Biochemist: The target is the regulatory subunit of aspartate carbamoyltransferase from Porphyromonas sp., and the starting design is a 64-residue minibinder.

Target: MPKVEKGALQVPAICNGSVIDHIPVEKVMQVVQLLGIDKLNYPLTIGQNFKSEKLGRKGLIKVESKHFTQDEVNKLALIAPHIVINVIKDYEVVQKIQAVLPDEIVGIVQCSNPKCISNNEPMASSFNVLDRDNGVLQCKYCNRKIERKEVIIPFHE

Starting design: RKIKVIEMKGYDVEVYRYTDDEDGENYIKVIITKKGESKPVMTIIINVNDDDDDVDIKDYGLNQ

Modelled complex:
């Protein structure tokens, strides 16, 4: 049976929910905002600066009774390449979902070219993923290339 | 080990400091519970090893 990884043992166990693991320590609040979990009525646990063999130090987020869709999980790949969602049922990890960049990213990332039609017309932005591992995106409209560190996700709630 | 209790309007905030037996590292835990309820609405756990003395409590889901 899959078990909660060693890093996840630093937070209280939950019966059902999700544990977002391997978050770079500087990105924890961006994950909270991207998924909107600070506005949910689910008990929330934030772990910060935990030991990680992969990252040295990491953050994690535990949300009780919340399960995320693949689309929601994939948004996290815009923030960092190695984020993992542990799906918990009956105090056990029943699934590990890795955040992966989809081939196209629509309506999430703002194009950095101010002359792009997606910034000047009422339409969704659209990017092709050129390099999934390094997070290289290309705007479908103006062909501007951006890297993950340049990604702007406008948060209008 | 509880080191502080903070009463806010409608909430109890408990602060603990402890060393985890499995990794030997020091932690601060902040538990926020609505008055009258037993289950926390928010828990924040931070590794605060000896060379990291700055620990801030962040309002990431608490109402003002």
């Amino acid at each position: 049976m899959p078990k909660v990884e060693k890093g996840a043992l630093q937070v209280p166990a939950i019966c059902n929910g999700s544990v977002i693991d391997h978050i770079p320590v500087e990105k924890v609040m961006q994950v909270v905002q991207l998924l909107g979990i600070d506005k949910l009525n689910y008990p929330l646990t934030i772990g910060q600066n935990f030991k990680s063999e992969k990252l040295g130090r990491k953050g994690l987020i535990k949300v009780e009774s919340k399960h995320f869709t693949q689309d929601e999980v994939n948004k996290l790949a815009l923030i960092a390449p190695h984020i993992v969602i542990n799906v918990i049922k009956d105090y056990e990890v029943v699934q590990k979902i890795q955040a992966v960049l989809p081939d196209e990213i629509v309506g999430i990332v703002q194009c950095s070219n101010p002359k792009c039609i997606s910034n000047n017309e009422p339409m969704a932005s659209s990017f092709n993923v050129l390099d999934r591992d390094n997070g290289v995106l290309q705007c479908k409209y103006c062909n501007r290339k951006i890297e993950r560190k340049e990604v702007i996700i406008p948060f209008h709630e | 080990r509880k080191i502080k209790v903070i009463e806010m309007k409608g909430y109890d905030v408990e602060v603990y400091r402890y060393t985890d037996d499995e990794d030997g590292e020091n932690y601060i835990k902040v538990i926020i519970t609505k008055k009258g309820e037993s289950k926390p609405v928010m828990t924040i756990i931070i590794n605060v090893n000896d060379d990291d003395d700055d620990v801030d409590i962040k309002d990431y889901g608490l109402n003002q």

How does it sit?

Structural biologist: All structures and binding effects here come from computation, not experiment. The binder's fourth strand pairs with a target strand: Val41, Thr43, Ile45 and Asn47 form backbone hydrogen bonds along the target's Leu44, Ile46 and Gln48. The binder's Ile45 and Tyr27 rest against target Phe50. Salt bridges link binder Glu25 to target Lys51 and Arg57, and binder Lys39 to target Glu64.

Biochemist: The first trial puts asparagine in place of Thr43, methionine in place of Ile45 and threonine in place of Ile46. What did those binder residues touch?

Structural biologist: Besides pairing backbones, Thr43 lay against target Thr45, and Ile45 against target Val11 and Phe50. Ile46 met target Gln48. The predicted effect is negative, and no reliable binding arrangement emerges. Losing two strand-favoring, beta-branched residues may weaken the pairing, but no single mutation can be blamed.

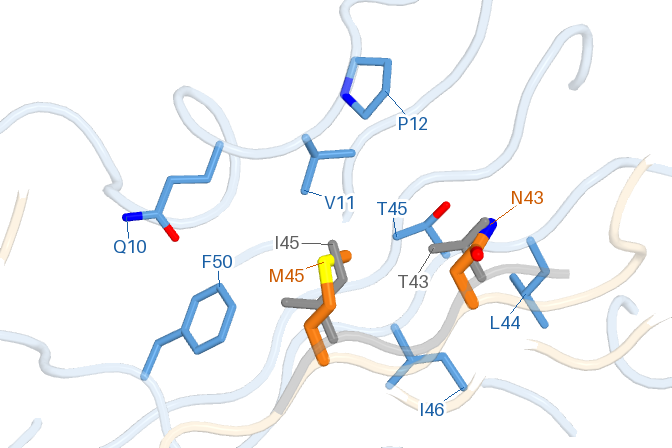
Methionine at 45 and asparagine at 43 near target Val11, Thr45 and Phe50, with old side chains gray, new ones orange and target residues blue. Throughout, dashed lines are the polar contacts of just the one model drawn; only those that persist from model to model count as bonds in the text.

Biochemist: What about glutamate in place of Asp20, serine in place of Glu25 and tyrosine in place of Asn47?

Structural biologist: Loop residue Asp20 had no stable partner, Glu25 had its salt bridges, and Asn47 lay against target Asn49. The trial is predicted to be neutral. The binder shifts, Tyr47 reaches target Gly7 and Phe50, Ser25 loses contact, and Glu20 grazes the target. Gains and losses may cancel.

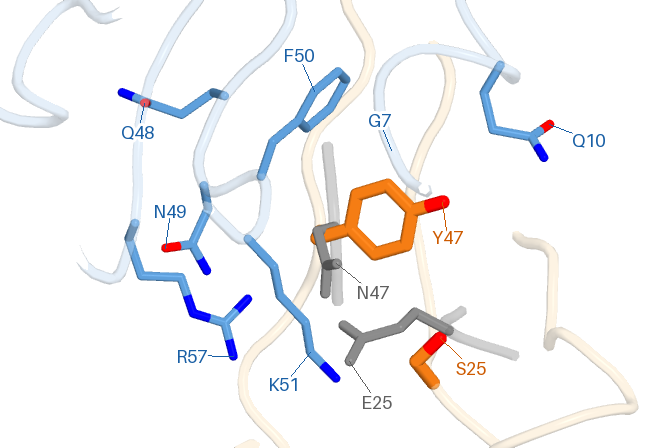
Tyrosine at 47 and serine at 25 with target Gly7, Phe50, Lys51 and Arg57.

Biochemist: And tyrosine in place of Glu22, tryptophan in place of Val41 and tyrosine in place of Ile44?

Structural biologist: Glu22 brushed target Leu9, Val41 paired with target Leu44, and Ile44 skimmed target Ile46. The predicted effect is negligible. In a shifted pose, Tyr22 meets target Lys6, Trp41 hydrogen-bonds to target Leu40's backbone, and Tyr44 leans on target Ile46. More contact need not mean a better design.

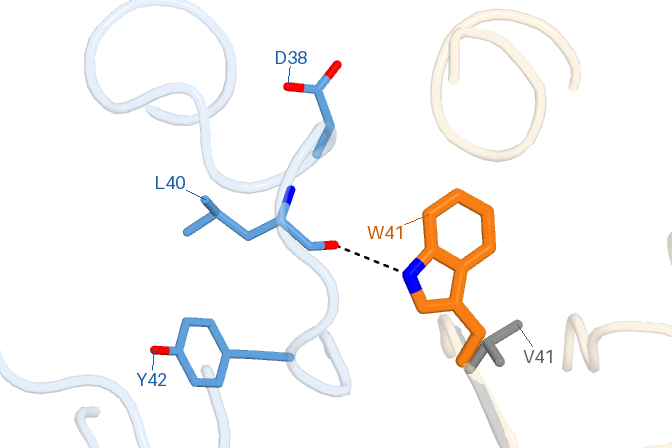
Tryptophan at 41 beside target Asp38, Leu40 and Tyr42.

Biochemist: Suppose we have glutamine in place of Glu25, valine in place of Ile46 and glutamine in place of Asn47.

Structural biologist: The originals touched the target's Lys51 and Arg57, Gln48, and Asn49, respectively. This comes out neutral in the prediction. The binder moves and the salt bridges go. Val46 keeps its contact, while Gln47 reaches target Phe50 and the backbone of Lys51, perhaps compensating.

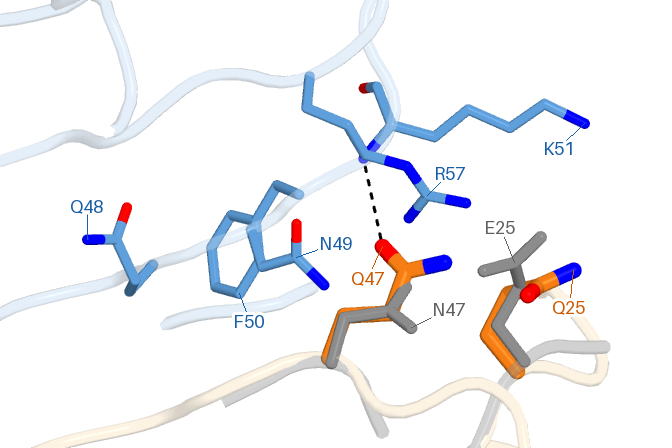
Glutamines at 47 and 25 near target Phe50, Lys51 and Arg57.

Biochemist: What does serine in place of Asp20 do alone?

Structural biologist: The aspartate had no lasting contact, and the mutation is predicted to be neutral. Ser20 hydrogen-bonds to target Gln10, but such a bond may be worth little more than the bonds to water it replaces.

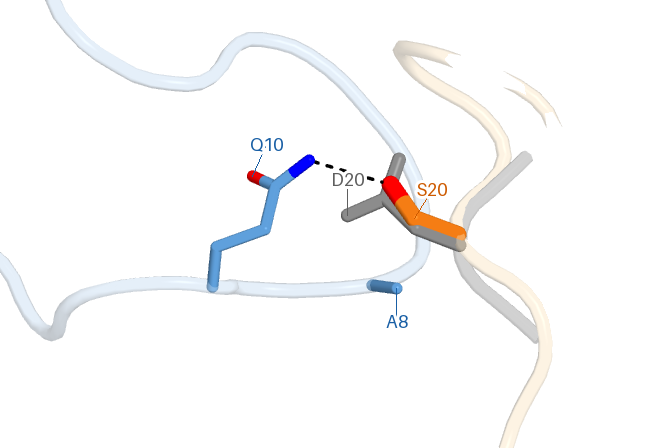
Serine at 20 near target Ala8 and Gln10.

Biochemist: And methionine in place of Ile44, which skims target Ile46?

Structural biologist: No appreciable effect is predicted. Methionine makes equally light contact, so this position seems peripheral.

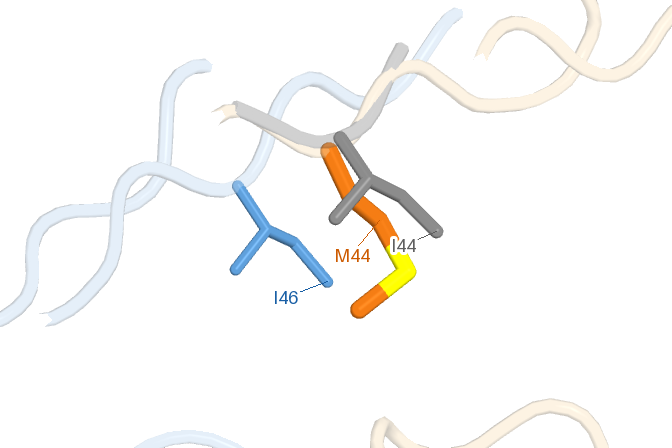
Methionine at 44 beside target Ile46.

Biochemist: How about valine in place of the binder's Asn49, further along that strand?

Structural biologist: The asparagine only brushed target Arg57. The prediction is neutral. Valine grazes target Asn49 instead, probably burying too little surface to matter.

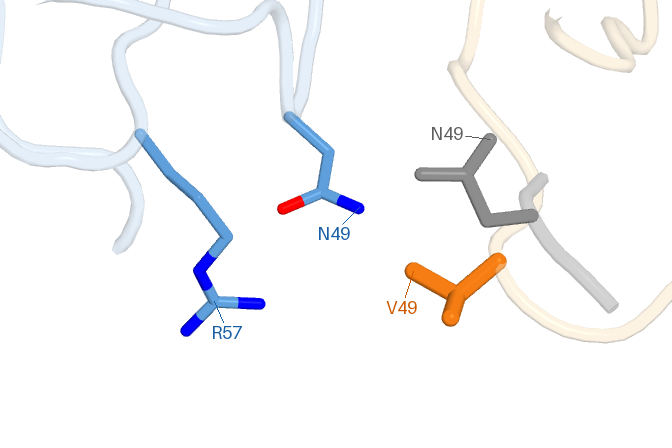
Valine at binder position 49 near target Asn49 and Arg57.

Biochemist: Next is glutamate in place of Pro40, a loop residue just touching target Pro43.

Structural biologist: That is predicted to be neutral. Glu40 keeps the faint contact and finds no partner for its charge.

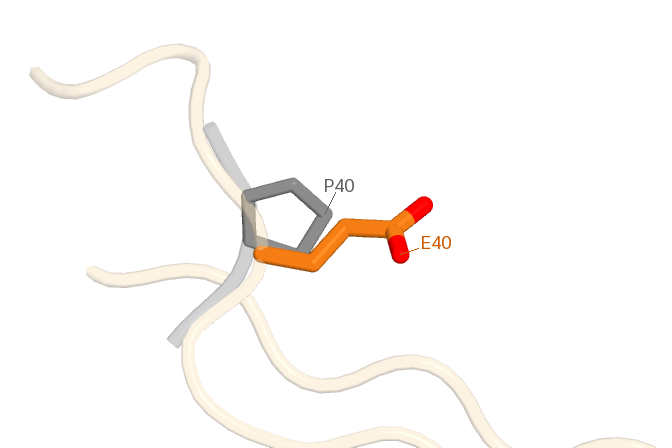
Glutamate at 40, with no target residue near enough to show.

Biochemist: What happens with tyrosine in place of Glu25, which bridges to target Lys51 and Arg57?

Structural biologist: The predicted effect is negligible. Tyr25 rests on Lys51, and as the pose adjusts, binder Asp50 takes up a salt bridge with Arg57. Glu25's bridges appear replaceable.

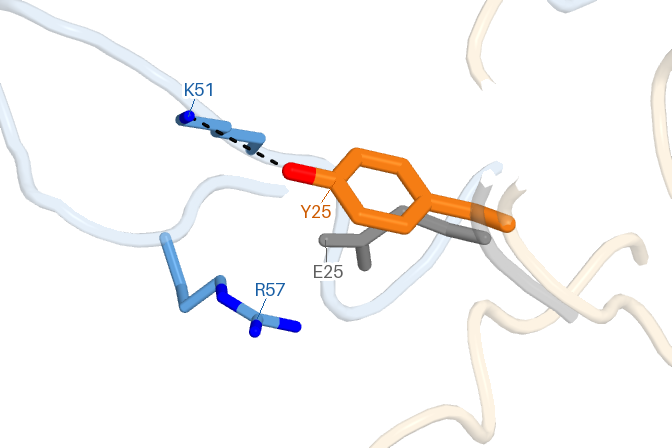
Tyrosine at 25 with target Lys51 and Arg57.

Biochemist: Consider asparagine in place of Asp20, arginine in place of Lys29 and threonine in place of Val48.

Structural biologist: None of the originals held a steady contact, and the set is predicted to be neutral. Asn20 and Arg29 merely brush target Gln10, and Thr48 stays clear, so the interface hardly changes.

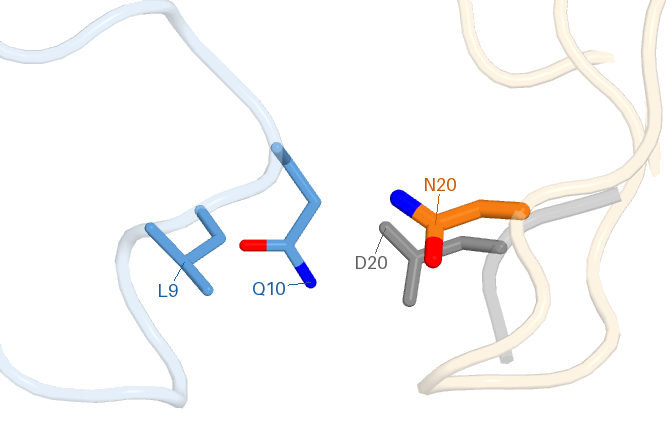
Asparagine at 20 near target Leu9 and Gln10.

Biochemist: And isoleucine in place of Glu22, arginine in place of Tyr27 and proline in place of Ile46?

Structural biologist: Glu22 grazed target Leu9, while Tyr27 and Ile46 rested on target Phe50 and Gln48. Overall, the prediction is neutral. The binder shifts: Ile22 nestles against target Lys6, Leu9 and Gln10, and Arg27 retains Phe50 and bonds to target Asn49's backbone. Pro46 makes little contact, and binder Asn47 loses its backbone bonds. The new packing may offset a frayed strand.

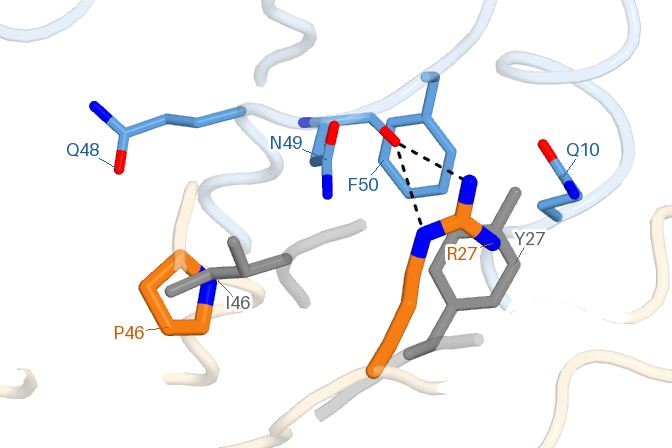
Arginine at 27 and proline at 46 near target Gln48, Asn49 and Phe50.

Biochemist: What about isoleucine in place of Val41, which pairs with target Leu44?

Structural biologist: It is predicted to be neutral. The backbone bond persists, as suits another beta-branched residue. The starting design remains the incumbent.

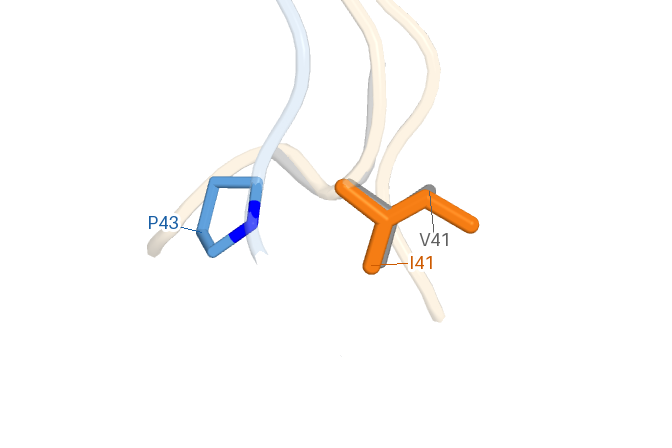
Isoleucine at 41 beside target Pro43.

Biochemist: Now valine in place of Asn47, which bonds to target Gln48 and Asn49 and lies against the latter.

Structural biologist: This is predicted to be beneficial, and the design becomes the incumbent. Val47 keeps those contacts and adds target Phe50. The pose shifts, bringing binder Tyr18, Asp20 and Tyr27 to target Gln10. Tyrosine and glutamine also reached Phe50, in combinations that brought no gain, so valine's advantage may lie in its compact shape and preference for strands.

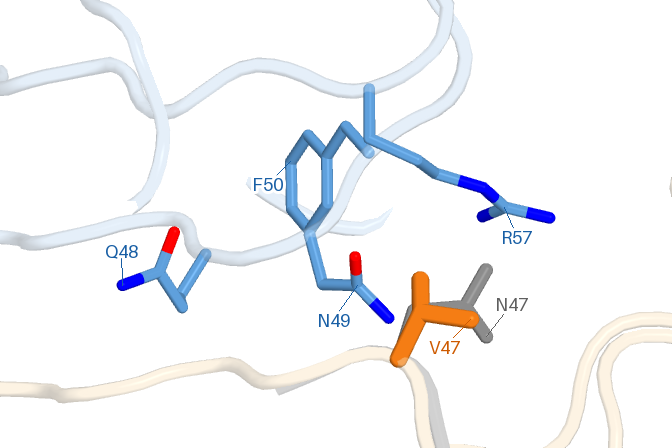
Valine at 47 with target Gln48, Asn49 and Phe50.

Biochemist: On that incumbent, what does isoleucine in place of Asp20 do?

Structural biologist: Asp20 had come to rest against target Gln10, with a hydrogen bond. The predicted effect is positive, so Ile20 joins Val47 in the incumbent. It only grazes target Leu9 and Gln10. Elsewhere, binder Tyr27 replaces Tyr18 in bonding to Gln10, and binder Tyr60 settles on target Met29 and Ile46. A nonpolar residue may suit Leu9 better than the polar ones tried earlier, though such light contact hardly explains the gain.

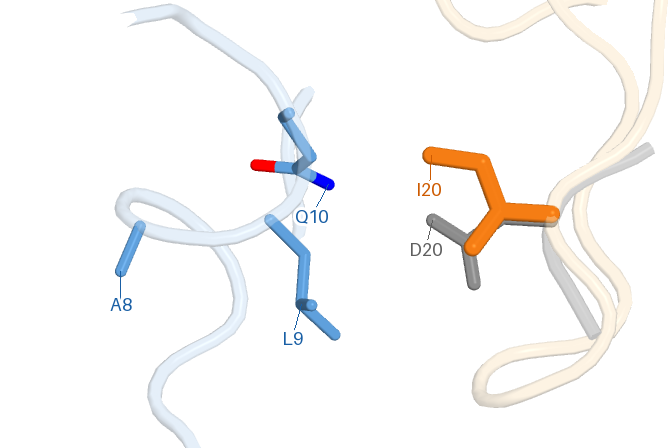
Isoleucine at 20 near target Ala8, Leu9 and Gln10.

Biochemist: And aspartate in place of the binder's Asn49, which now has no stable partner?

Structural biologist: The prediction is neutral. Aspartate finds no partner either, and the incumbent stands.

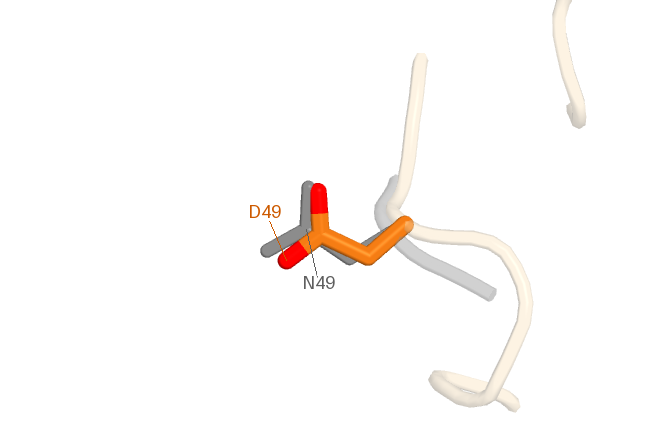
Aspartate at 49, with no target residue within drawing range.

Biochemist: What about leucine in place of Ile28, proline in place of Val41 and tyrosine in place of Asp59?

Structural biologist: Ile28 had no regular contact, Val41 paired with target Leu44, and Asp59 brushed target Met29. The trial is predicted to be strongly deleterious, leaving no trustworthy pose. Proline lacks the amide hydrogen used in strand pairing, and tryptophan and isoleucine both kept the pairing here. That makes Pro41 a suspect, though it is not isolated.

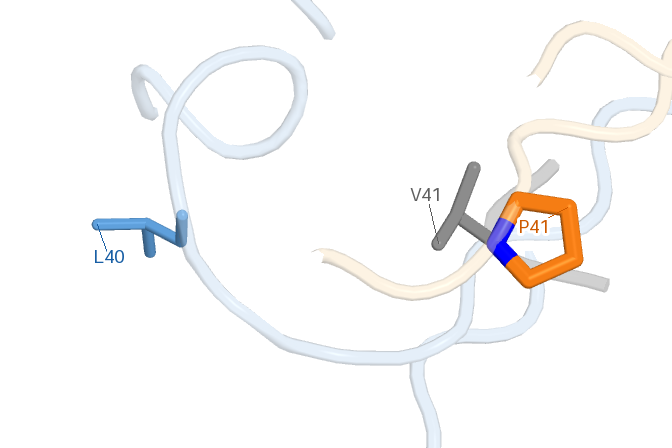
Proline at 41 near target Leu40.

Biochemist: And glycine in place of Ile45?

Structural biologist: Ile45 lay against target Val11 and Phe50 while pairing with target Ile46 and Gln48. The predicted effect is sharply negative, and the complex cannot be modelled with confidence. Glycine probably both strips away hydrophobic packing and loosens the strand. Methionine here also belonged to a losing trial, so shape may matter too.

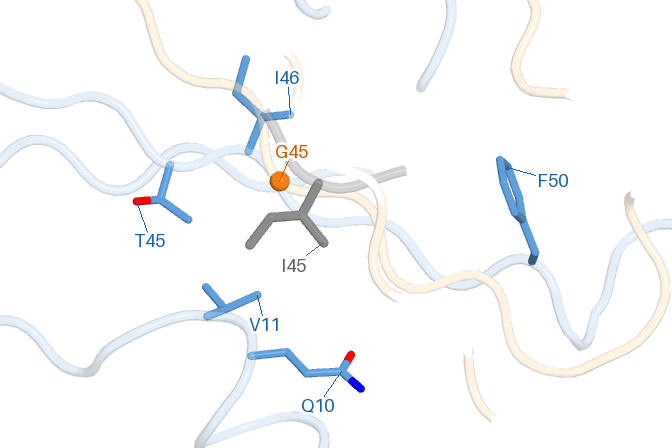
Glycine at 45 near target Val11, Ile46 and Phe50.

Biochemist: Then take glycine in place of Arg1, aspartate in place of Asn49 and phenylalanine in place of Leu62.

Structural biologist: None of those binder residues had a consistent contact. The combination is predicted to be beneficial and becomes the incumbent. Loop residue Phe62 lies against target Leu40, Gly1 brushes target Glu5, and Asp49 remains unengaged. Asp49 was neutral alone, and the new hydrophobic contact is a plausible reason, but the contributions of Phe62 and Gly1 cannot be separated.

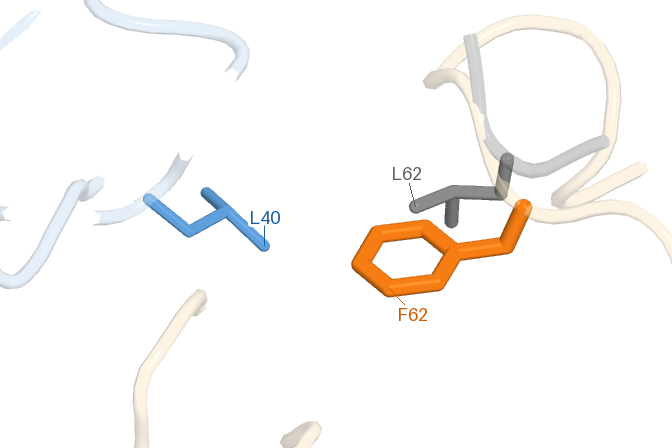
Phenylalanine at 62 with target Leu40.

Biochemist: Which design is best overall?

Structural biologist: That one, carrying Gly1, Ile20, Val47, Asp49 and Phe62. It is predicted to be far better than the start, with a confidently modelled interface.

Final design: GKIKVIEMKGYDVEVYRYTIDEDGENYIKVIITKKGESKPVMTIIIVVDDDDDDVDIKDYGFNQ

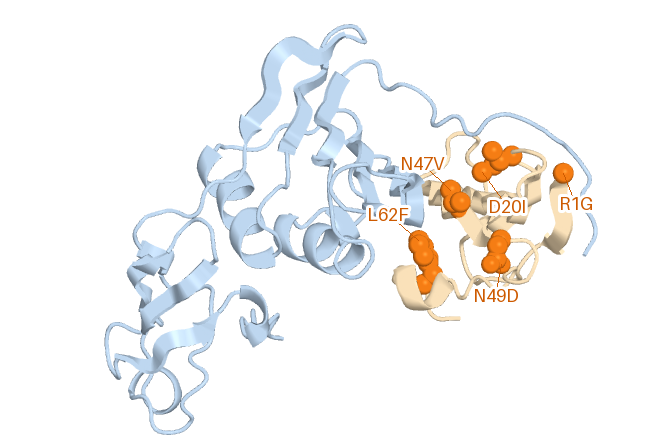
The final complex, with the target pale blue, the binder pale orange and side chains that differ from the start as orange spheres.

Biochemist: So what does this target want from a binder?

Structural biologist: The predictions favor an intact edge strand, with binder positions 41, 43, 45 and 47 paired along target Leu44 to Gln48. Beta-branched residues suit it, especially isoleucine at 45 against target Val11 and Phe50, and valine at 47 against Phe50.

Around that strand, they favor nonpolar and aromatic packing. In the final model, binder Ile20 and Tyr27 cover target Leu9, while Met42, Tyr60 and Phe62 share the patch formed by target Met29, Leu40, Leu44 and Ile46. Binder Thr19 adds backbone bonds to target Glu5 and Gly7. Salt bridges from binder Glu25 and Lys39 remain, though Glu25 seems replaceable, and the substitutions tried alone at 40, 44 and 49 make little predicted difference.

The predictions argue against glycine at 45 and, less certainly, against proline at 41 or replacing several branched residues of the pairing strand at once.